# Side-chain changes in a minibinder against a Bacillaceae response regulator

A tyrosine in a loop is the only aromatic residue at this site on a Bacillaceae response regulator. Around it lie a helix bearing acidic and aliphatic side chains, and a second helix end that runs into a loop with exposed backbone.

Target sequence: MIKAILVDDEILALDYLTNLLRAFPIIHIINTYTDKTSILEDILSQTVDVVFLDIEMADGNGLDFAETIYSLSPSIQIVFVTAYAEYAIKAFEINSIDYLLKPVMPNRLAKTIQRLSDKINDNKVDRKLENQSLYIQCFYEFQVLKDGELLHFKTAKVKELFAYFVTFMNTYIPRDRIIDSLWPNYDSKKAKVNLHTTLSYLRKFLSAIGCTNCIKFSNQSYILSMDSIHCDLTIINEAVLNIEKVDQSNILHIEEVLKLYSGSYMEWNRYEWANEVAQKIENDIIILLEKVIDYYSDNDPYRALHYLHIQRRLSPYLDRNIEQSMQLLIQKGNHVEAMKIYNDYEQLLSEDLGIGPGERLARLYQSLLIG

The starting minibinder has 75 residues and meets the target with its first two helices.

Starting sequence: DRRRQLRFIREAARLARQFNRAYRRKLSRASNSGTYKTLRRRRKSFQKLIQRALNGPDDDDVLAALRKALRKFLE

Predicted structure:
Amino acid sequence: MIKAILVDDEILALDYLTNLLRAFPIIHIINTYTDKTSILEDILSQTVDVVFLDIEMADGNGLDFAETIYSLSPSIQIVFVTAYAEYAIKAFEINSIDYLLKPVMPNRLAKTIQRLSDKINDNKVDRKLENQSLYIQCFYEFQVLKDGELLHFKTAKVKELFAYFVTFMNTYIPRDRIIDSLWPNYDSKKAKVNLHTTLSYLRKFLSAIGCTNCIKFSNQSYILSMDSIHCDLTIINEAVLNIEKVDQSNILHIEEVLKLYSGSYMEWNRYEWANEVAQKIENDIIILLEKVIDYYSDNDPYRALHYLHIQRRLSPYLDRNIEQSMQLLIQKGNHVEAMKIYNDYEQLLSEDLGIGPGERLARLYQSLLIG
Amino acid sequence: DRRRQLRFIREAARLARQFNRAYRRKLSRASNSGTYKTLRRRRKSFQKLIQRALNGPDDDDVLAALRKALRKFLE
Repeated sequence: MIKAILVDDEILALDYLTNLLRAFPIIHIINTYTDKTSILEDILSQTVDVVFLDIEMADGNGLDFAETIYSLSPSIQIVFVTAYAEYAIKAFEINSIDYLLKPVMPNRLAKTIQRLSDKINDNKVDRKLENQSLYIQCFYEFQVLKDGELLHFKTAKVKELFAYFVTFMNTYIPRDRIIDSLWPNYDSKKAKVNLHTTLSYLRKFLSAIGCTNCIKFSNQSYILSMDSIHCDLTIINEAVLNIEKVDQSNILHIEEVLKLYSGSYMEWNRYEWANEVAQKIENDIIILLEKVIDYYSDNDPYRALHYLHIQRRLSPYLDRNIEQSMQLLIQKGNHVEAMKIYNDYEQLLSEDLGIGPGERLARLYQSLLIG
Repeated sequence: DRRRQLRFIREAARLARQFNRAYRRKLSRASNSGTYKTLRRRRKSFQKLIQRALNGPDDDDVLAALRKALRKFLE
């Protein structure tokens, strides 16, 4: 049973959506509202799973209200139901699960309800595992959590050594490579002493979290092996390795995996040895995004545009990204926005690289001027 | 293979950004038309290489030419 609240300042729109939702027995409508006045009290006083929310309301912007709901209860899902297509990118920036254009079509709503059901089931599983297990976060800032609590390292160098081992987990790492990576400006004798001291503290840390013999030494090399570990790096690498095709059976999982990419690999920590790894993973994410974009291009052009925007932030000089964005906007009749995307890109290329767009992209833009 | 293309594009963009920044700094200090014309000629030559790198097939000779052109320009 999915508990829902409907919000729209037009009573006829609320009645229409209520009637459509009767076809879905899994949905239980708690309340409907024509304004924002009492909604937060319901959210705080009872379990709410989803809010169906119009963006343009008489008493304020629905996007701002969705951000308020998210800050109070991140587990509440948002579905925007609106007449205005131009807010789609902004709506996905706040992690709404879906964006529905009025008039809402029953088969389109059915897809929304399926996504919602799958999302709620996945969240319950993830929360249980996170609260009762060790979690290693590598993206943006390297952190280790146990039972939801941030663990602390004896020193910054112990933390860095563990980050290094996690990065190359299940791989024998020559001792000299560890020394050169973590102590690049030290003489060999001092670096070896530092490694042994740091390893001693790391082994104590690992023992305290239940991993007593995780680091082994053989043939001048160290290996970290940890079973039953929940790590964002491992999840992303498994997705990149195992997903050849994006389809309805795996798209929600892939989207959750992409949310784990909260920033560049160990970006905050500024470990120089991680720069090459960070670039490799970023390329893997760009490729995974290409697959997701291709899936949504035929199924949900506004979601495709959302992921095109994310890809552009990671790699801003791809003519193909701009071409795909323009083609989808043209397909939806939004020629003004398609021209704006091209013009912004042309300016970016000129300012940053001193060049213009490629001929194929320029021809696409010219066709818009004629038509 | 797609990973190789992305690495190639990233490196080409990095070189182009470095050249463009150096070009703008040198252009802002140019005090005569002869220096101005020389800077613009070198820019045009570099722009052709960048266009080939970003829009053409992956060609390590193009990256090598870009690195050489940037090194000479920074001297």

All structures and effects on binding are computed, not measured, and reflect a prediction of how well the interface forms. Each trial alters the template, meaning the best design so far, and is compared with it.

## 1. R3H

R3H, early in binder helix 1, leaves predicted affinity about level. The arginine forms a salt bridge with target D284 and rests against I287. Histidine hydrogen-bonds to D284 and touches N283 and I287, apparently an even trade. The template keeps R3.

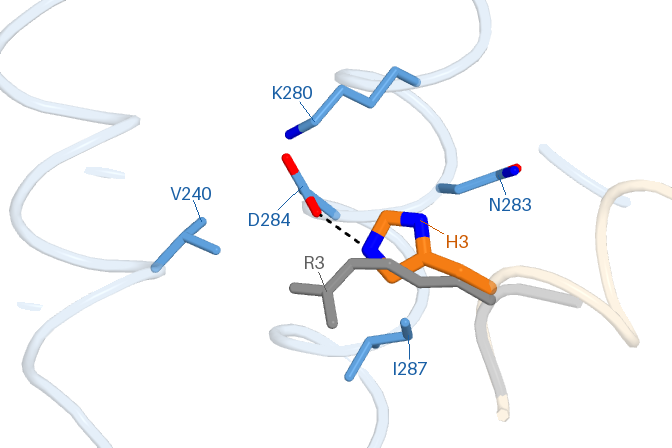
R3H is shown with the old side chain in gray, the new one in orange, and target residues including N283, D284 and I287 in blue. Dashes in these pictures mark polar contacts in a single prediction; only those that persist from model to model count as bonds in the text.

## 2. R2Y

R2Y, in helix 1, is computed to be unfavorable and is dropped. Both side chains lie against target I287, but the arginine's salt bridge with E290 gives way to simple packing. Despite some new contacts elsewhere, the lost charge pair probably sets the result.

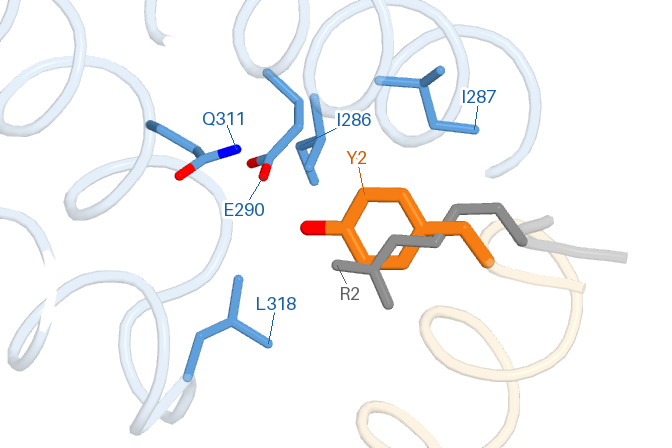
R2Y is shown with target I286, I287 and E290.

## 3. S33R

With S33R, in helix 2, predicted affinity is essentially unchanged. Neither side chain contacts the target consistently, so the added charge has no evident partner. The template stays as it is.

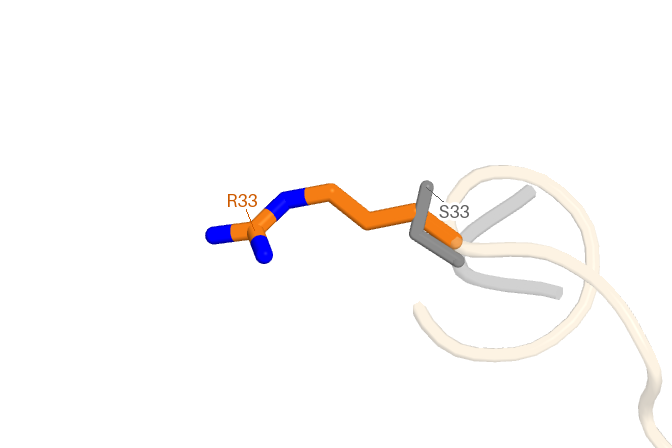
S33R is shown with no target residue near enough to draw.

## 4. Q51W

Predicted affinity falls with Q51W, in helix 2, and the change is discarded. The glutamine hydrogen-bonds to the backbone of target G356, whereas tryptophan leans on G358. A large ring may find little to bury against this glycine-rich loop.

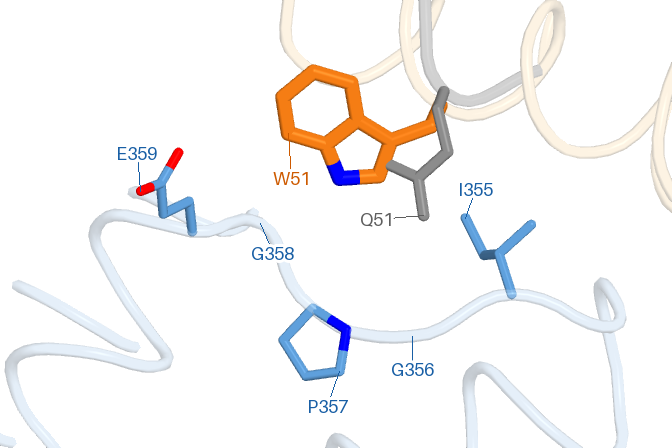
Q51W is shown beside target I355 through E359.

## 5. A16F

A16F, in helix 1, is computed to be strongly unfavorable and is not kept. The alanine's methyl group sits against target L353, and with phenylalanine the binder can no longer be placed reliably. The space is probably too tight for a ring.

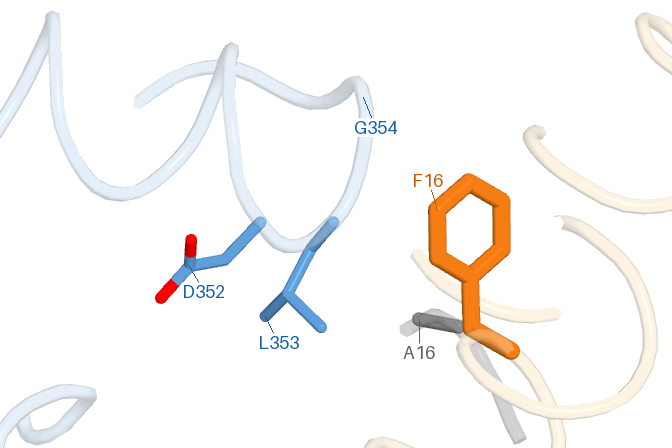
A16F is shown with target D352, L353 and G354.

## 6. R2Y, R7K and L54E

Combining R2Y and R7K in helix 1 with L54E in helix 2 makes predicted affinity fall sharply. In the template, binder R2 pairs with target E290, R7 grazes target N283, and L54 grazes target L353 and I355. The variant has no dependable binding arrangement. R2Y is unfavorable alone, and a carboxylate near hydrophobic residues may add to the cost, but the shares cannot be separated. None is retained.

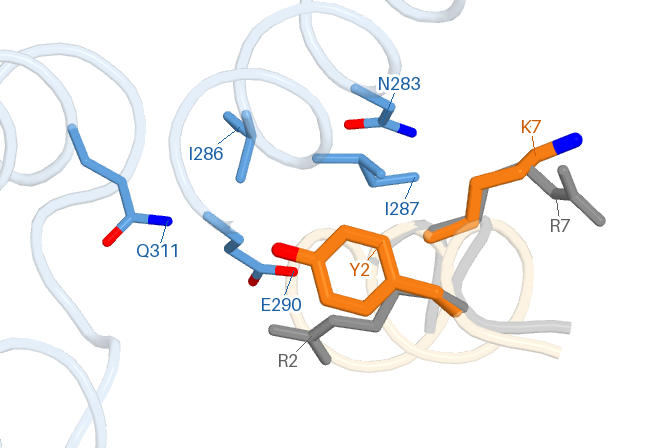
R2Y and R7K are shown near target N283, I287 and E290, with the variant laid onto the earlier design's pose.

## 7. A16Y

Predicted affinity falls with A16Y, so alanine stays. Tyrosine keeps the contact with target L353 and adds D352, but binder N20, a turn along helix 1, loses its hydrogen bonds to the backbone of target E351 and D352. As with phenylalanine, bulk here seems to prevent a close approach.

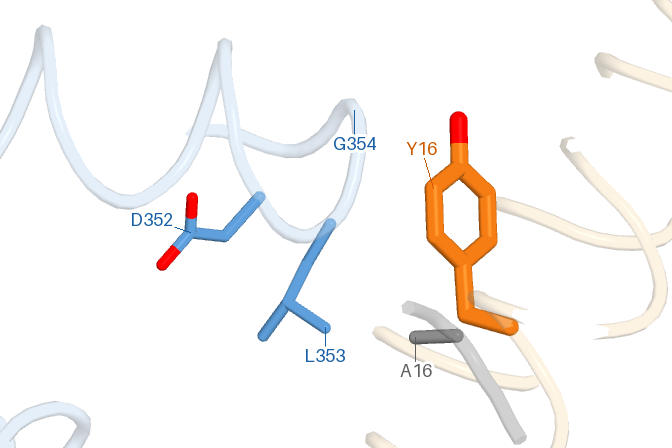
A16Y is shown with target D352, L353 and G354.

## 8. R3Q

R3Q is computed to be favorable and enters the template. In place of the salt bridge to target D284 and packing against I287, glutamine hydrogen-bonds to N283, D284 and the backbone of K280. Its amide both donates and accepts hydrogen bonds, which plausibly suits this polar helix face better than arginine or histidine does.

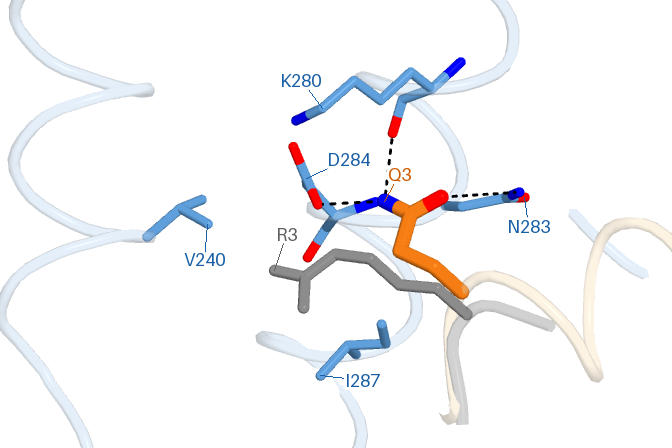
R3Q is shown with target K280, N283, D284 and I287.

## 9. N20A

With N20A, in helix 1, predicted affinity falls steeply, and the template keeps asparagine. Alanine touches target Y317 and D352 but cannot replace the hydrogen bonds to the E351 and D352 backbone. The binder shifts: its R10 takes over target I287 and E290 from R2, and its Q3 lets go of target K280. N20 therefore appears to hold the whole helix in register.

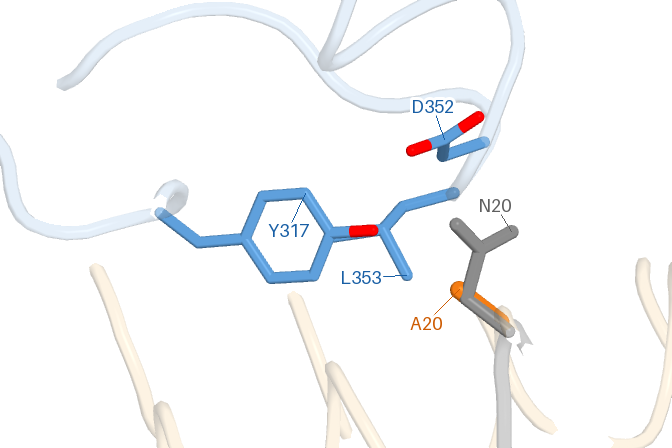
N20A is shown with target Y317, D352 and L353, with the old binder laid onto the new pose.

## 10. R17N, N20L and R24Y

The helix 1 changes R17N, N20L and R24Y are together computed to be unfavorable and are set aside. Binder position 17 exchanges a hydrogen bond to target Y317 for one to the D352 backbone. L20 lies against target L353 and G354 without the asparagine's hydrogen bonds, and Y24 gives up the arginine's bonds to the backbone of target S350 and E351. Reduced backbone bonding is a likely cause, although no single change is isolated.

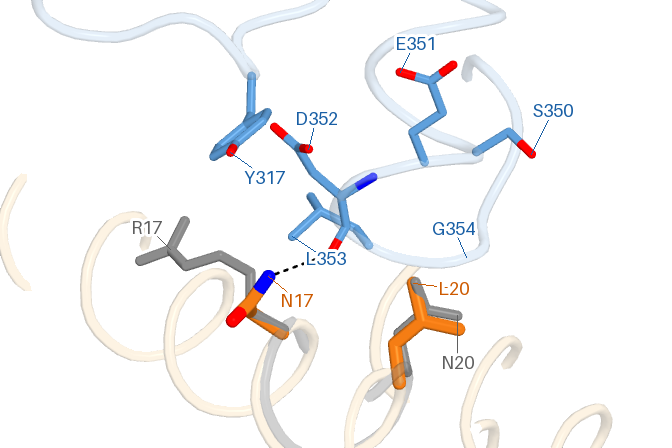
N20L and R17N are shown with target Y317 and S350 through G354.

## 11. I9F, R24K and Q51R

When I9F and R24K in helix 1 join Q51R in helix 2, predicted affinity rises, and all three pass into the template. F9 keeps the isoleucine's contact with target L318 and also reaches Y317. K24 bonds to the backbone of target E351 but not S350, while R51 loses the bond to target G356 and finds no lasting partner. The new aromatic packing is a plausible source of the gain, but I9F is not tested alone.

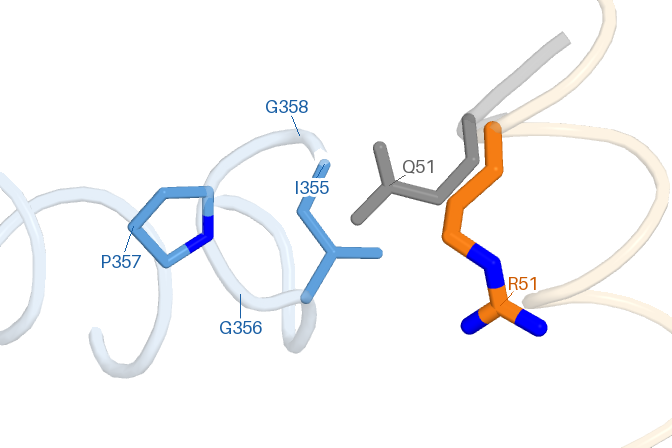
Q51R is shown beside target I355 through G358.

## 12. R10K

R10K, in helix 1, is computed to be neutral, and R10 remains. Lysine loses the packing against target Q279 but preserves the E282 salt bridge and N283 hydrogen bond, while binder R17 gains a salt bridge to target D352. Either cation seems adequate here.

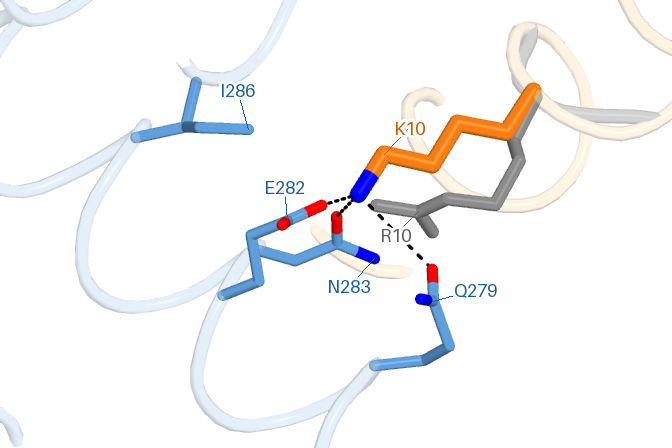
R10K is shown with target Q279, E282, N283 and I286.

## 13. R17L

Predicted affinity holds about steady with R17L, in helix 1, leaving the template unaltered. The hydrogen bond to target Y317 is replaced by packing against D352 and L353, which may compensate for it.

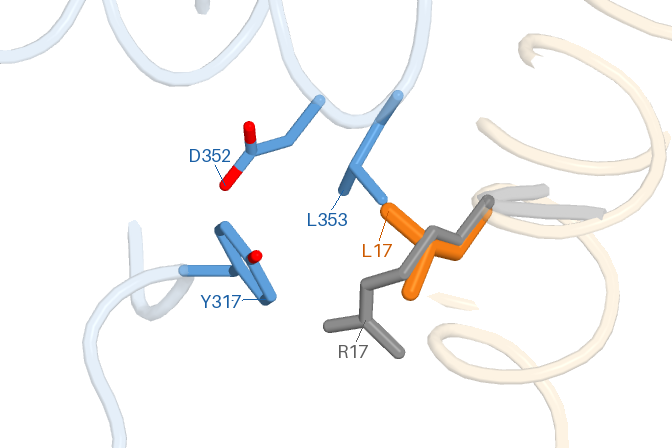
R17L is shown with target Y317, D352 and L353.

## 14. R7V, R17L and R43N

R7V and R17L in helix 1, with R43N in helix 2, are computed to be highly unfavorable and are not adopted. The binder moves on the target, and L17 touches target D352 in place of the arginine's bond to Y317. Position 7 still only brushes target N283, and position 43 loses a marginal contact with target G354. R17L alone is neutral, and these small contact differences do not explain so large a loss.

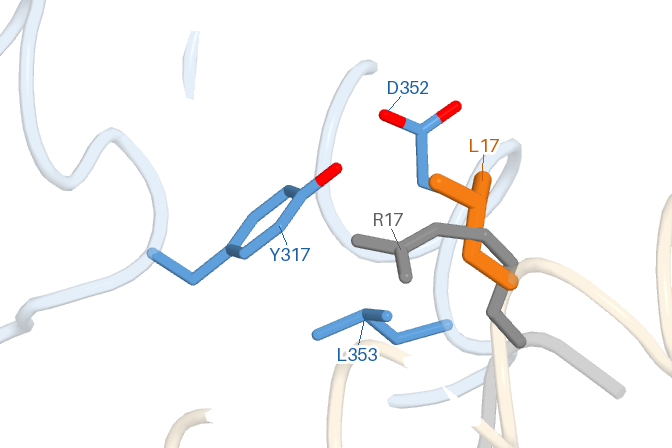
R17L in the combined variant is shown with target Y317, D352 and L353.

## 15. R2W

With R2W, predicted affinity falls, so the arginine stays. Tryptophan maintains the contact with target I287 but forms no salt bridge to E290. This echoes R2Y and suggests that aromatic packing cannot replace the charge.

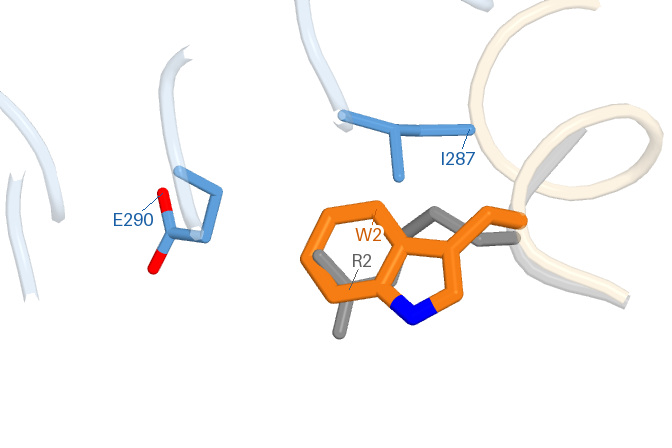
R2W is shown with target I287 and E290.

## 16. I50L

I50L, in helix 2, makes little difference to predicted affinity and is not carried forward. Both isomers rest against target I355, which appears to accept either branching pattern.

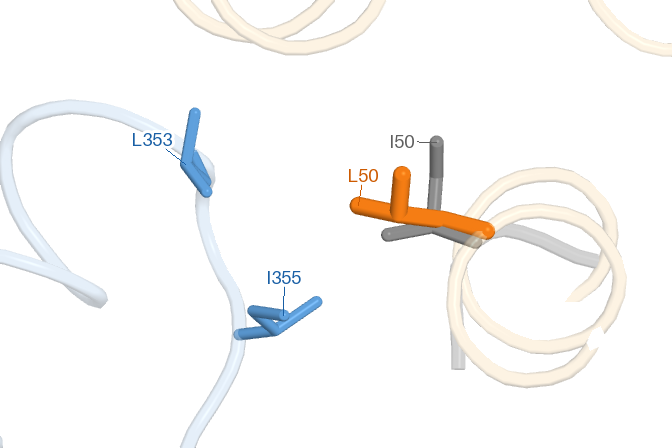
I50L is shown with target L353 and I355.

## The final design and what the target wants

The best design overall carries R3Q, I9F, R24K and Q51R. Its predicted affinity exceeds that of the start, and its interface is modelled with confidence.

Final sequence: DRQRQLRFFREAARLARQFNRAYKRKLSRASNSGTYKTLRRRRKSFQKLIRRALNGPDDDDVLAALRKALRKFLE

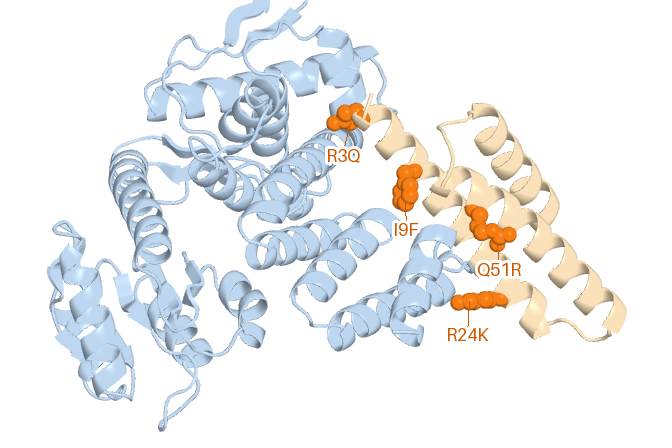
The final complex is shown with the target in pale blue, the binder in pale orange, and side chains that differ from the start as orange spheres.

The predictions favor an interface carried mainly by binder helix 1. Facing the target's acidic helix, they favor arginine at position 2 for E290, glutamine at 3 for K280, N283 and D284, and arginine or lysine at 10 for E282. Binder L6, F9 and A13 cover target I286, I287, Y317 and L318, although the support for F9 comes from a combined change. Farther along, the predictions favor a small residue at 16 against target L353 and asparagine at 20 for the backbone of target E351 and D352, with lysine or arginine at 24 bonding to the same stretch. Position 17 accepts arginine or leucine. Helix 2 contributes Q47, bonded to the backbone of target G354, and isoleucine or leucine at 50 against target I355.

The predictions argue against aromatic rings at binder positions 2 and 16, tryptophan at 51, and removal of the amide at 20. Combined changes that include the peripheral positions 7, 43 or 54 also fare poorly, though the residues responsible remain unresolved.